Designing an antibody against a DUF1905 domain protein

The target is a DUF1905 domain-containing protein from the Terrabacteria group, possibly one domain of a longer chain. Its binding site consists mainly of strands and loops, with aromatic side chains bordered by charged ones.

Target sequence: MTGDALEVTGEVWYWRGPAPYHFVTVPMPQAEEIREIAAEVTYGWGMIPVSGRLGATEFTTSLWPKDGGYVVPLKDAVRRAEQIDLDDTVTVHLTIAPRDR

Starting antibody Fv: VH: QVQLVESGPALVKPTQTLTLTCSFSGFAFNYLYMALSWIRQPPGKALEWLALISYEDNKDYSSSLKTRLTISKDTSKSQVVLTMTNMDPVDTATYYCARALYDLELDTLAFDLWGRGTLVTVSS VL: QPVLTQPPSASGTPGQRVTISCSGSSSNIGAYVDSWYQQVPGTAPKLLIYGENNRASGVPDRFSGSKSATSASLAISGLQSEDEADYYCAARDISLGDFVVFGGGTKLTVL

In silico complex, binder last:
């Protein structure tokens, strides 16, 4: 799955904590594919660097490991540009993009 | 009260294995962007990062010491444990437990809470 | 040699501005945002600056950070006697695979 776009569709959910944040969960079949290459592309904390697109907005972020899978953080700028709210269903197009080199 | 407390102090002999426990209280270790870390400082010298363990049990180790270090956690006891094998007098240092928070917007790490440290002396 | 290089010492008189540098490379400061820590002798370090120029809670606004290319700087304006301490920069290093590396530290003396 090197260089291919991966489509993640899901509902936006909210994590309440000292630094609250919004996420979309990667479905398990796709999470398993990511896990197979994780050791080669991670850059600590188990994070997987990605480039992404949501609607017309391109961005970079990292997938975060959670509950044996991964979650996609949705930064403020992306959510405002695409007018995304809690509980919306979104489709995010991801490409694993190692930041090394 | 929010705090981290390292076990010790300790006196170990060369070649022995060091085990340090960090007990945390006043906060829950339940955020995916939270981790606990070990950092050491030999007397009169610089800070040296050793290891980190995240909420989701992802572990990272200093590349120079990786073969000697093991980090683990027991959230039921509110503890994180560092094991360091084959201790040598150059490993004499104050060992700190620190909480790491990752800011997802800034893509950056900060150690925002530190224990008081514990002295580990490796006899000659 | 430390991966991140700081001057071993710095000094100033009360009221002056002092800058402490942290020189790195494209594999650390050039790619990632740094943090700064203060350590008063005999105590644990404490967070001063994260994310280039965000001050930790309780840190006076006379402390600031900046970054240019592969170097970071901590500036202390209106220097006070309680600022006498050791200062450390920290950053991630992609080349070594280390999630965190610290600079060698700078001992600041207030004359």
């Amino acid at each position: 799955m090197t260089g291919d776009a991966l489509e993640v569709t899901g509902e936006v959910w909210y994590w309440r904590g000292p630094a609250p944040y919004h996420f979309v969960t990667v479905p398990m079949p796709q999470a398993e594919e990511i896990r197979e290459i994780a050791a080669e592309v991670t850059y600590g904390w188990g994070m997987i660097p990605v480039s992404g697109r949501l609607g017309a907005t391109e961005f970079t972020t990292s997938l975060w490991p959670k509950d044996g899978g991964y979650v996609v953080p949705l930064k403020d700028a992306v959510r405002r540009a695409e007018q995304i709210d809690l509980d919306d269903t979104v489709t995010v197009h991801l490409t694993i993009a190692p930041r090394d080199r | 009260q929010v705090q981290l407390v390292e076990s010790g102090p300790a006196l170990v002999k060369p070649t022995q294995t060091l085990t340090l426990t960090c007990s945390f209280s006043g906060f829950a270790f339940n955020y995916l962007y939270m981790a606990l870390s070990w950092i050491r400082q030999p007397p009169g010298k610089a800070l040296e990062w050793l290891a980190l363990i995240s909420y989701e049990d992802n572990k990272d180790y200093s590349s120079s010491l990786k073969t000697r270090l093991t980090i683990s956690k027991d959230t039921s006891k509110s503890q994180v444990v560092l094991t360091m094998t084959n201790m040598d007098p150059v490993d004499t240092a104050t060992y700190y437990c620190a909480r790491a928070l990752y800011d997802l917007e800034l893509d950056t790490l900060a150690f925002d809470l530190w224990g008081r440290g514990t002295l580990v002396t490796v006899s000659s | 040699q430390p991966v991140l290089t700081q001057p071993p010492s710095a000094s100033g008189t009360p009221g002056q501005r002092v800058t402490i540098s942290c020189s790195g490379s494209s594999s650390n400061i050039g790619a990632y945002v740094d943090s700064w820590y203060q350590q008063v002798p005999g105590t644990a370090p404490k967070l001063l600056i994260y994310g280039e120029n965000n001050r930790a809670s309780g840190v006076p606004d006379r402390f600031s950070g900046s970054k240019s290319a592969t170097s970071a700087s901590l500036a202390i304006s209106g220097l006070q006697s309680e600022d006498e301490a050791d200062y450390y920069c920290a950053a991630r290093d992609i080349s070594l695979g280390d999630f965190v590396v610290f600079g060698g530290g700078t001992k600041l003396t207030v004359l």

H: and L: mark the antibody's heavy and light chains, each numbered sequentially; target residues have no prefix. Each round is compared with the parent, the best design so far. All structures and effects here are computed by a structural model: plausible, but unverified by experiment.

1. H:Tyr31, in CDR-H1, rests against Trp15, Gly17 and Pro18. What happens when H:Y31K exchanges its ring for a flexible, charged chain?

Prediction: Binding is essentially unchanged, and the parent stays. Lysine touches only Pro18, which suggests that the ring's other contacts contribute little.

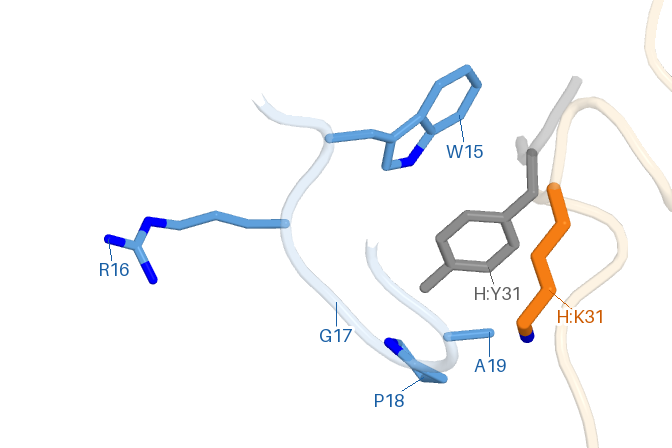
H:Y31K beside Trp15, Gly17 and Pro18, with the old side chain gray, the new one orange and target residues blue. Throughout, dashed lines are the polar contacts of just the one model drawn; the text counts only contacts that most of the models share.

2. H:Ala35 in CDR-H1 and H:Leu52 in CDR-H2 both pack against Trp45. How does enlarging them with H:A35V and H:L52F affect binding?

Prediction: The variant is expected to be a much weaker binder. Both new residues still touch Trp45, but H:Ser54 loses it and H:Asp60 loses Gly44. Added bulk probably disturbs the fit around the tryptophan, though either substitution could be responsible.

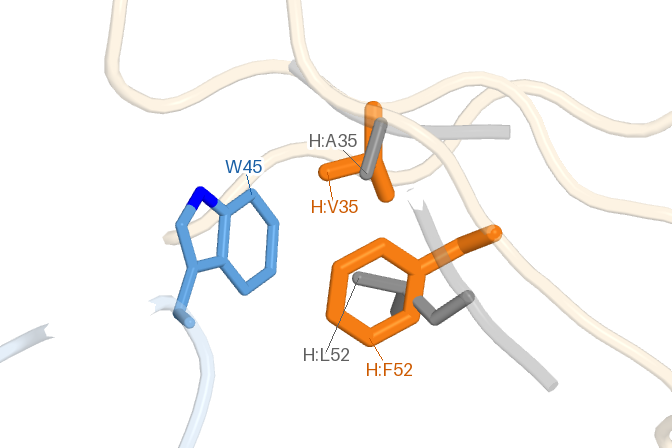
H:A35V and H:L52F with Trp45.

3. H:Tyr31 lies along Trp15, Gly17 and Pro18, while H:Leu32 packs on Phe23 and Trp64 and hydrogen-bonds through its backbone to Trp45. What follows from H:Y31N with H:L32R?

Prediction: Binding is reduced. Asparagine retains only Pro18. Arginine keeps the backbone bond, touches Lys66 and hydrogen-bonds to the Pro65 backbone, but leaves Phe23 and Trp64. Since position 31 tolerated lysine, lost hydrophobic packing at 32 is the likelier cause.

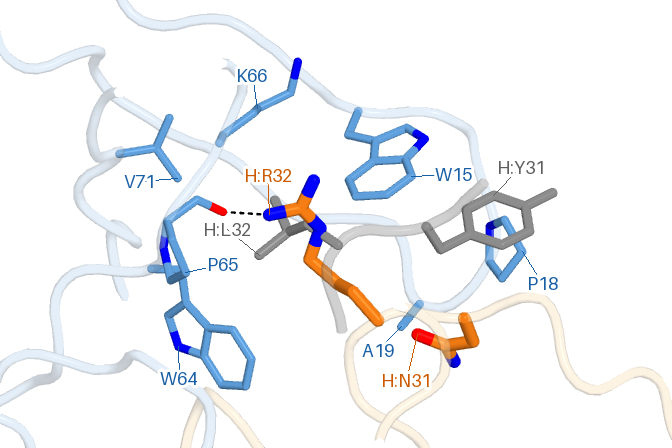
H:Y31N and H:L32R near Pro18, Trp64, Pro65 and Lys66.

4. In CDR-H3, H:Ala100 touches Trp45. H:Glu105 contacts Lys75 and hydrogen-bonds to Tyr21 and the backbone of Asp76, despite sharing that residue's charge. What do H:A100R and H:E105D do together?

Prediction: Binding is greatly reduced, and the model cannot place the antibody reliably. Arginine may crowd Trp45, or the shorter aspartate may miss the hydrogen bonds; this round cannot separate the two.

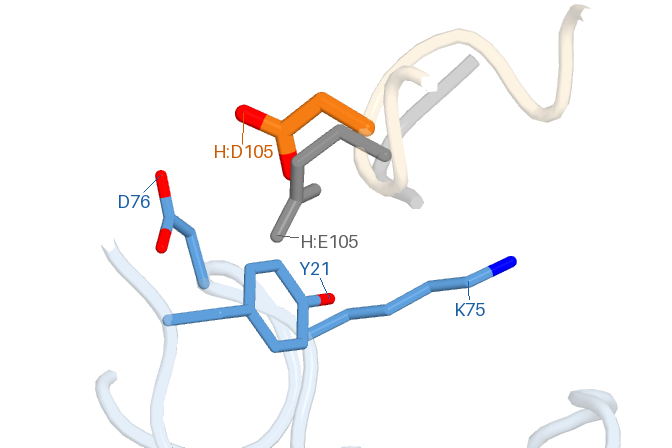
H:E105D with Tyr21, Lys75 and Asp76, the variant overlaid on the parent's pose.

5. H:Asn30, in CDR-H1, only grazes Trp15. Does trimming it with H:N30A matter?

Prediction: Binding stays about the same, and the parent is retained. Alanine is just as peripheral, so the amide apparently adds little.

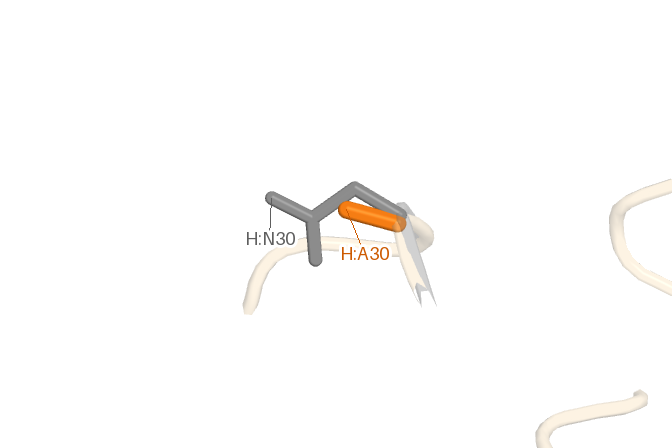
H:N30A, with no target residue close enough to be drawn.

6. The H:Tyr31 ring covers Trp15, Gly17 and Pro18. How does H:Y31R, with its flat, positively charged tip, compare?

Prediction: No appreciable change in binding is expected, so tyrosine stays. Like lysine, arginine keeps only Pro18, further evidence for a permissive position.

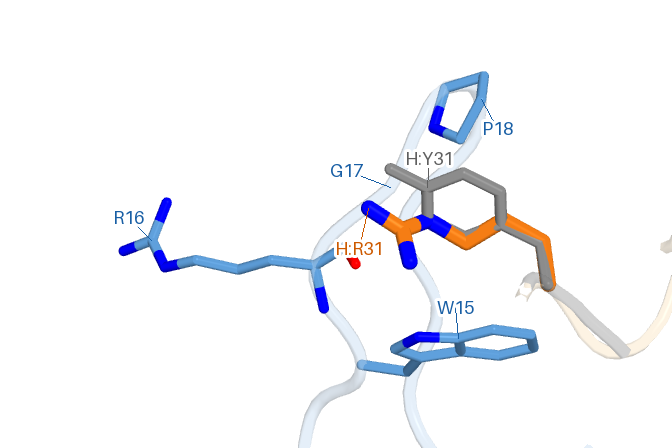
H:Y31R beside Trp15, Gly17 and Pro18.

7. H:Tyr33, in CDR-H1, packs on Ala19 and Trp64 and hydrogen-bonds to the Ala19 backbone. H:Tyr102, in CDR-H3, lies against Trp45, Met47 and Trp64. What is the effect of H:Y33F with H:Y102K?

Prediction: A much weaker binder is expected. Phenylalanine adds contact with Trp15 but cannot make the hydrogen bond. Lysine touches the same residues as H:Tyr102 did, yet brings a charge among hydrophobic side chains. That may be the larger cost, although neither substitution is tested alone.

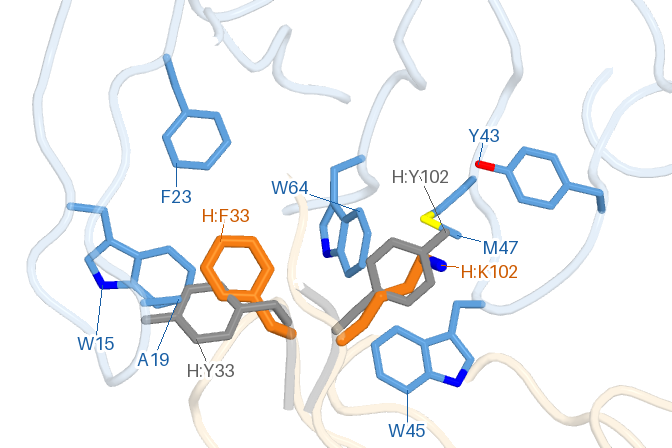
H:Y33F and H:Y102K among Trp15, Ala19, Trp45, Met47 and Trp64.

8. H:Ala35 presents just a methyl group to Trp45. What happens with H:A35R alone?

Prediction: Binding is sharply reduced, with no dependable arrangement of the complex. A long, charged side chain probably cannot fit in the space beside Trp45.

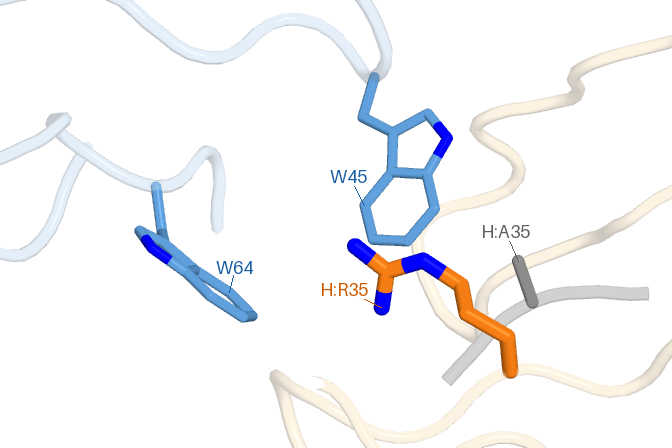
H:A35R with Trp45 and Trp64.

9. H:Ala35 touches Trp45, and L:Phe99 in CDR-L3 packs against Gly44, Trp45 and Met47. What if both become tyrosine, through H:A35Y and L:F99Y?

Prediction: Binding is reduced, and the antibody docks differently. H:Tyr35 now meets Pro18 and hydrogen-bonds to the Ala19 backbone, while L:Tyr99 meets Gly17 and Pro18. Both have left Trp45, suggesting that the original fit cannot accommodate the pair.

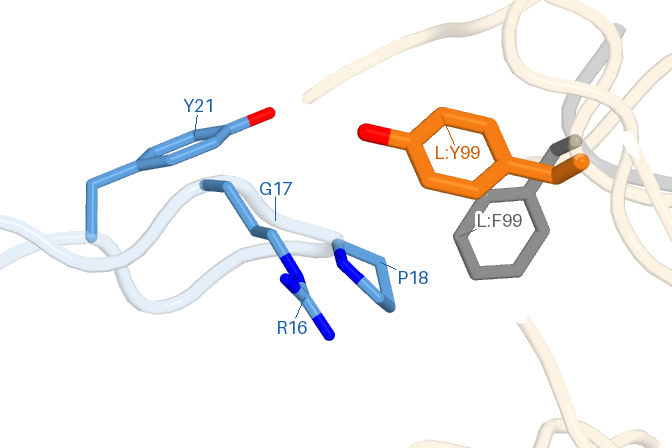
L:F99Y near Gly17 and Pro18, with the parent overlaid on the variant's pose.

10. H:Leu32 contacts Phe23, Trp64 and, through its backbone, Trp45, which H:Ala35 also touches. How do the hydrophobic substitutions H:L32I and H:A35L fare?

Prediction: The variant is expected to be a far weaker binder, and its placement is uncertain. Isoleucine's branching could contribute, but every enlargement of H:Ala35 has accompanied a loss, pointing again to crowding.

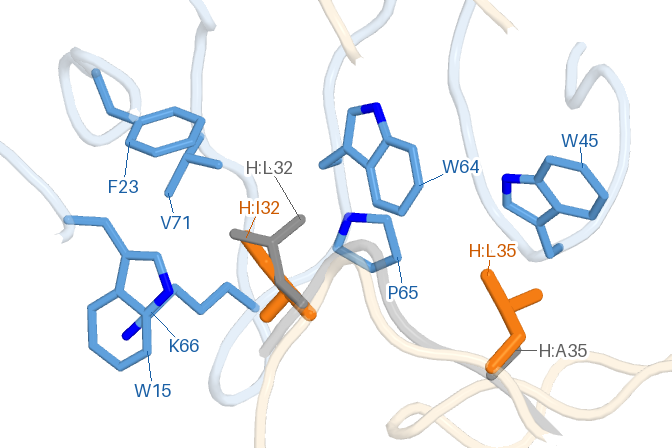
H:L32I and H:A35L with Phe23, Trp45 and Trp64.

11. H:Glu105 hydrogen-bonds to Tyr21 and the Asp76 backbone, and L:Phe99 covers Gly44, Trp45 and Met47. What comes of H:E105L with L:F99V?

Prediction: Binding is greatly reduced, and no reliable pose emerges. Leucine removes the like charge near Asp76 but cannot form those side-chain hydrogen bonds, and valine offers less packing surface. Either loss could explain the result.

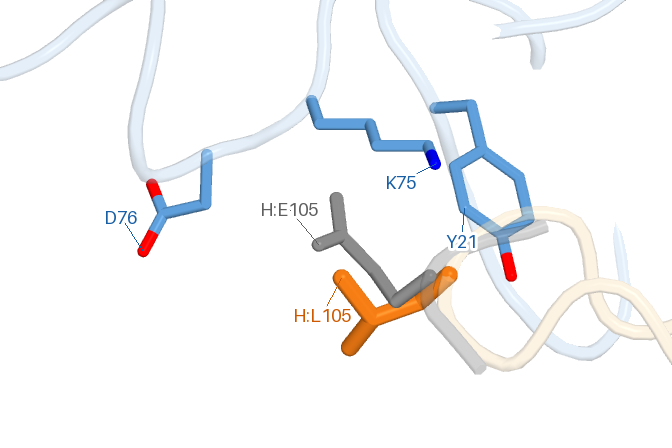
H:E105L with Tyr21, Lys75 and Asp76.

12. H:Leu32 and the CDR-H3 residue H:Leu104 both pack on Phe23 and Trp64, and H:Leu104 also touches Tyr21. What do H:L32F and H:L104F do here?

Prediction: Binding is improved, and this design becomes the parent. Both rings keep the old contacts; H:Phe32 adds Lys66 and Val71, and H:Phe104 adds Pro73. Elsewhere, H:Glu105 gains a salt bridge with Arg79 and H:Tyr33 lets go of Ala19. The rings probably cover this aromatic patch more fully, though the credit belongs to the pair.

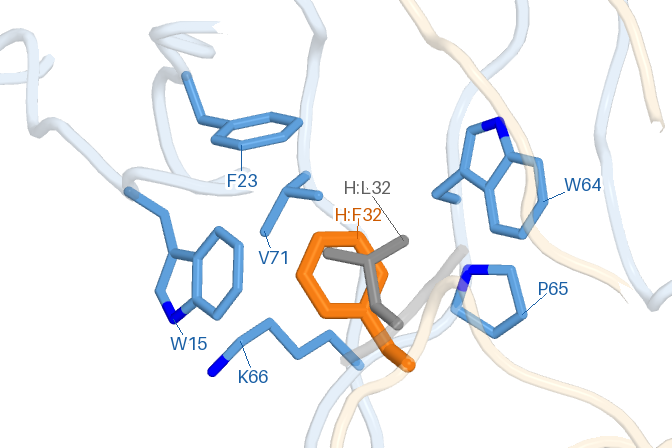
H:L32F with Phe23, Trp64, Lys66 and Val71.

13. In this parent, H:Asp103 in CDR-H3 only brushes Tyr21, and L:Arg92 in CDR-L3 skims Tyr43 and Met47. What changes with H:D103A and L:R92Y?

Prediction: Binding is effectively unchanged, so neither is kept. Alanine makes no lasting contact, while tyrosine packs on Tyr43 and hydrogen-bonds to its backbone. Losses elsewhere, including the contact of H:Tyr102 with Trp45, may offset the gains.

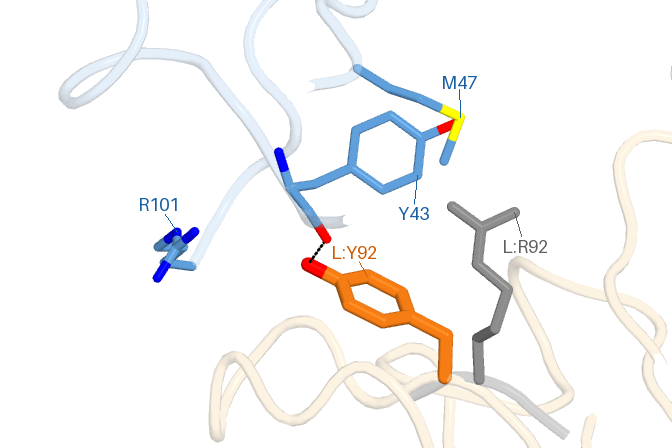
L:R92Y with Tyr43 and Met47.

14. H:Tyr33 now packs only against Trp15. What happens when H:Y33N puts a small amide in its place?

Prediction: The variant is expected to be a stronger binder and becomes the parent. Asparagine still touches Trp15. H:Phe104 now reaches Trp15 too, H:Tyr31 regains Pro18, and H:Glu105 trades its Arg79 salt bridge for a hydrogen bond to Tyr21. A smaller residue may let the neighboring rings settle better.

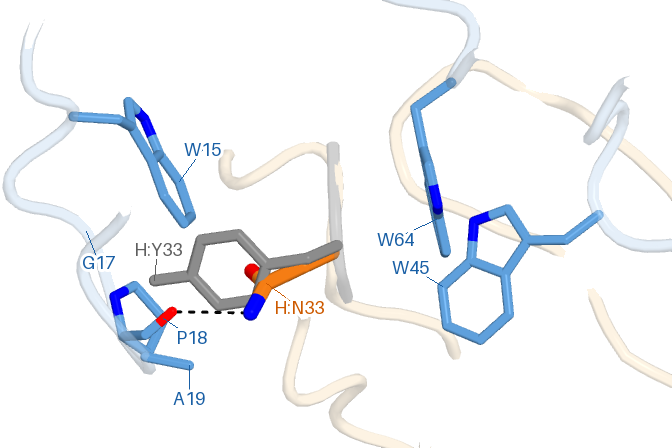
H:Y33N near Trp15, Pro18 and Ala19.

15. L:Phe99 still lies against Gly44, Trp45 and Met47. What does L:F99Y, adding only a hydroxyl, do on its own?

Prediction: Binding is reduced, so phenylalanine stays. The contacts are the same and do not explain the loss. One possibility is that the hydroxyl is shielded from water without finding a hydrogen-bond partner.

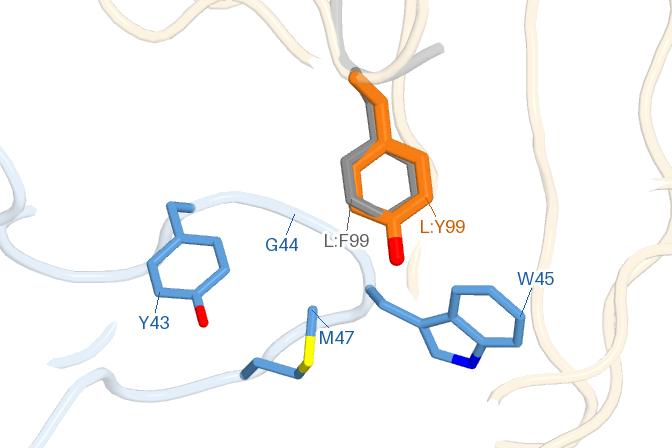
L:F99Y with Gly44, Trp45 and Met47.

16. H:Asp107 in CDR-H3, initially paired with Arg99, now forms a salt bridge with Lys75. L:Leu96 in CDR-L3 has no persistent target contact. What results from H:D107E with L:L96E?

Prediction: Binding is improved, and both substitutions are kept. H:Glu107 preserves the salt bridge and also packs against Lys75, probably thanks to its extra methylene. L:Glu96 makes no steady contact, although an indirect contribution cannot be excluded.

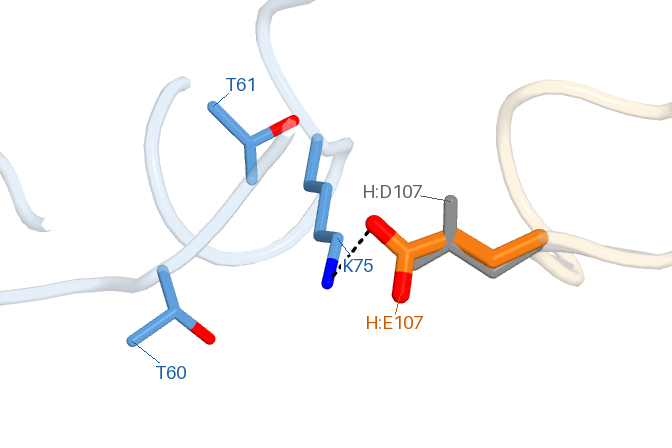
H:D107E with Thr60, Thr61 and Lys75.

The best design overall carries H:L32F, H:Y33N, H:L104F, H:D107E and L:L96E. It is expected to be a much stronger binder than the starting antibody, and its interface is modelled with confidence.

Final antibody Fv: VH: QVQLVESGPALVKPTQTLTLTCSFSGFAFNYFNMALSWIRQPPGKALEWLALISYEDNKDYSSSLKTRLTISKDTSKSQVVLTMTNMDPVDTATYYCARALYDFELETLAFDLWGRGTLVTVSS VL: QPVLTQPPSASGTPGQRVTISCSGSSSNIGAYVDSWYQQVPGTAPKLLIYGENNRASGVPDRFSGSKSATSASLAISGLQSEDEADYYCAARDISEGDFVVFGGGTKLTVL

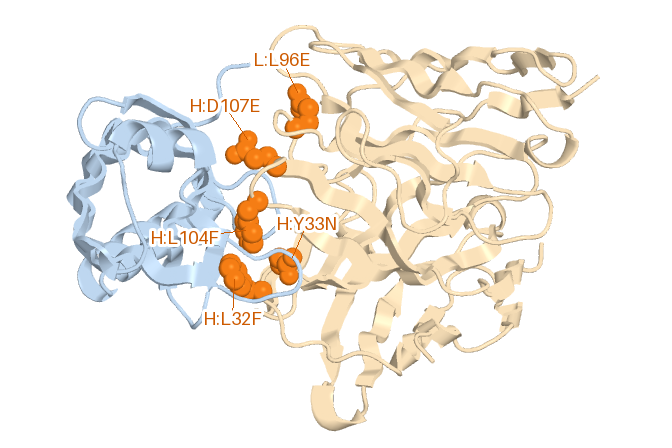
The final complex, with the target pale blue, the antibody pale orange and side chains that differ from the start as orange spheres.

What does this target want from a binder? The predictions favor a close fit around Trp45, with small residues at H:35 and H:100, leucines at H:52 and H:109, tyrosine at H:102 and phenylalanine at L:99. On the patch formed by Trp15, Tyr21, Phe23 and Trp64, they favor phenylalanines at H:32 and H:104 together, with a compact asparagine at H:33 beside them. At the polar edge, they favor glutamate at H:105 for Tyr21 and the Asp76 backbone, and glutamate at H:107 for Lys75. Positions H:30 and H:31 appear tolerant.

The predictions argue most directly against arginine at H:35 and tyrosine at L:99. Paired substitutions also caution against other bulky residues around Trp45, positive charges at H:32 or H:102, and shortening H:Glu105 or making it nonpolar.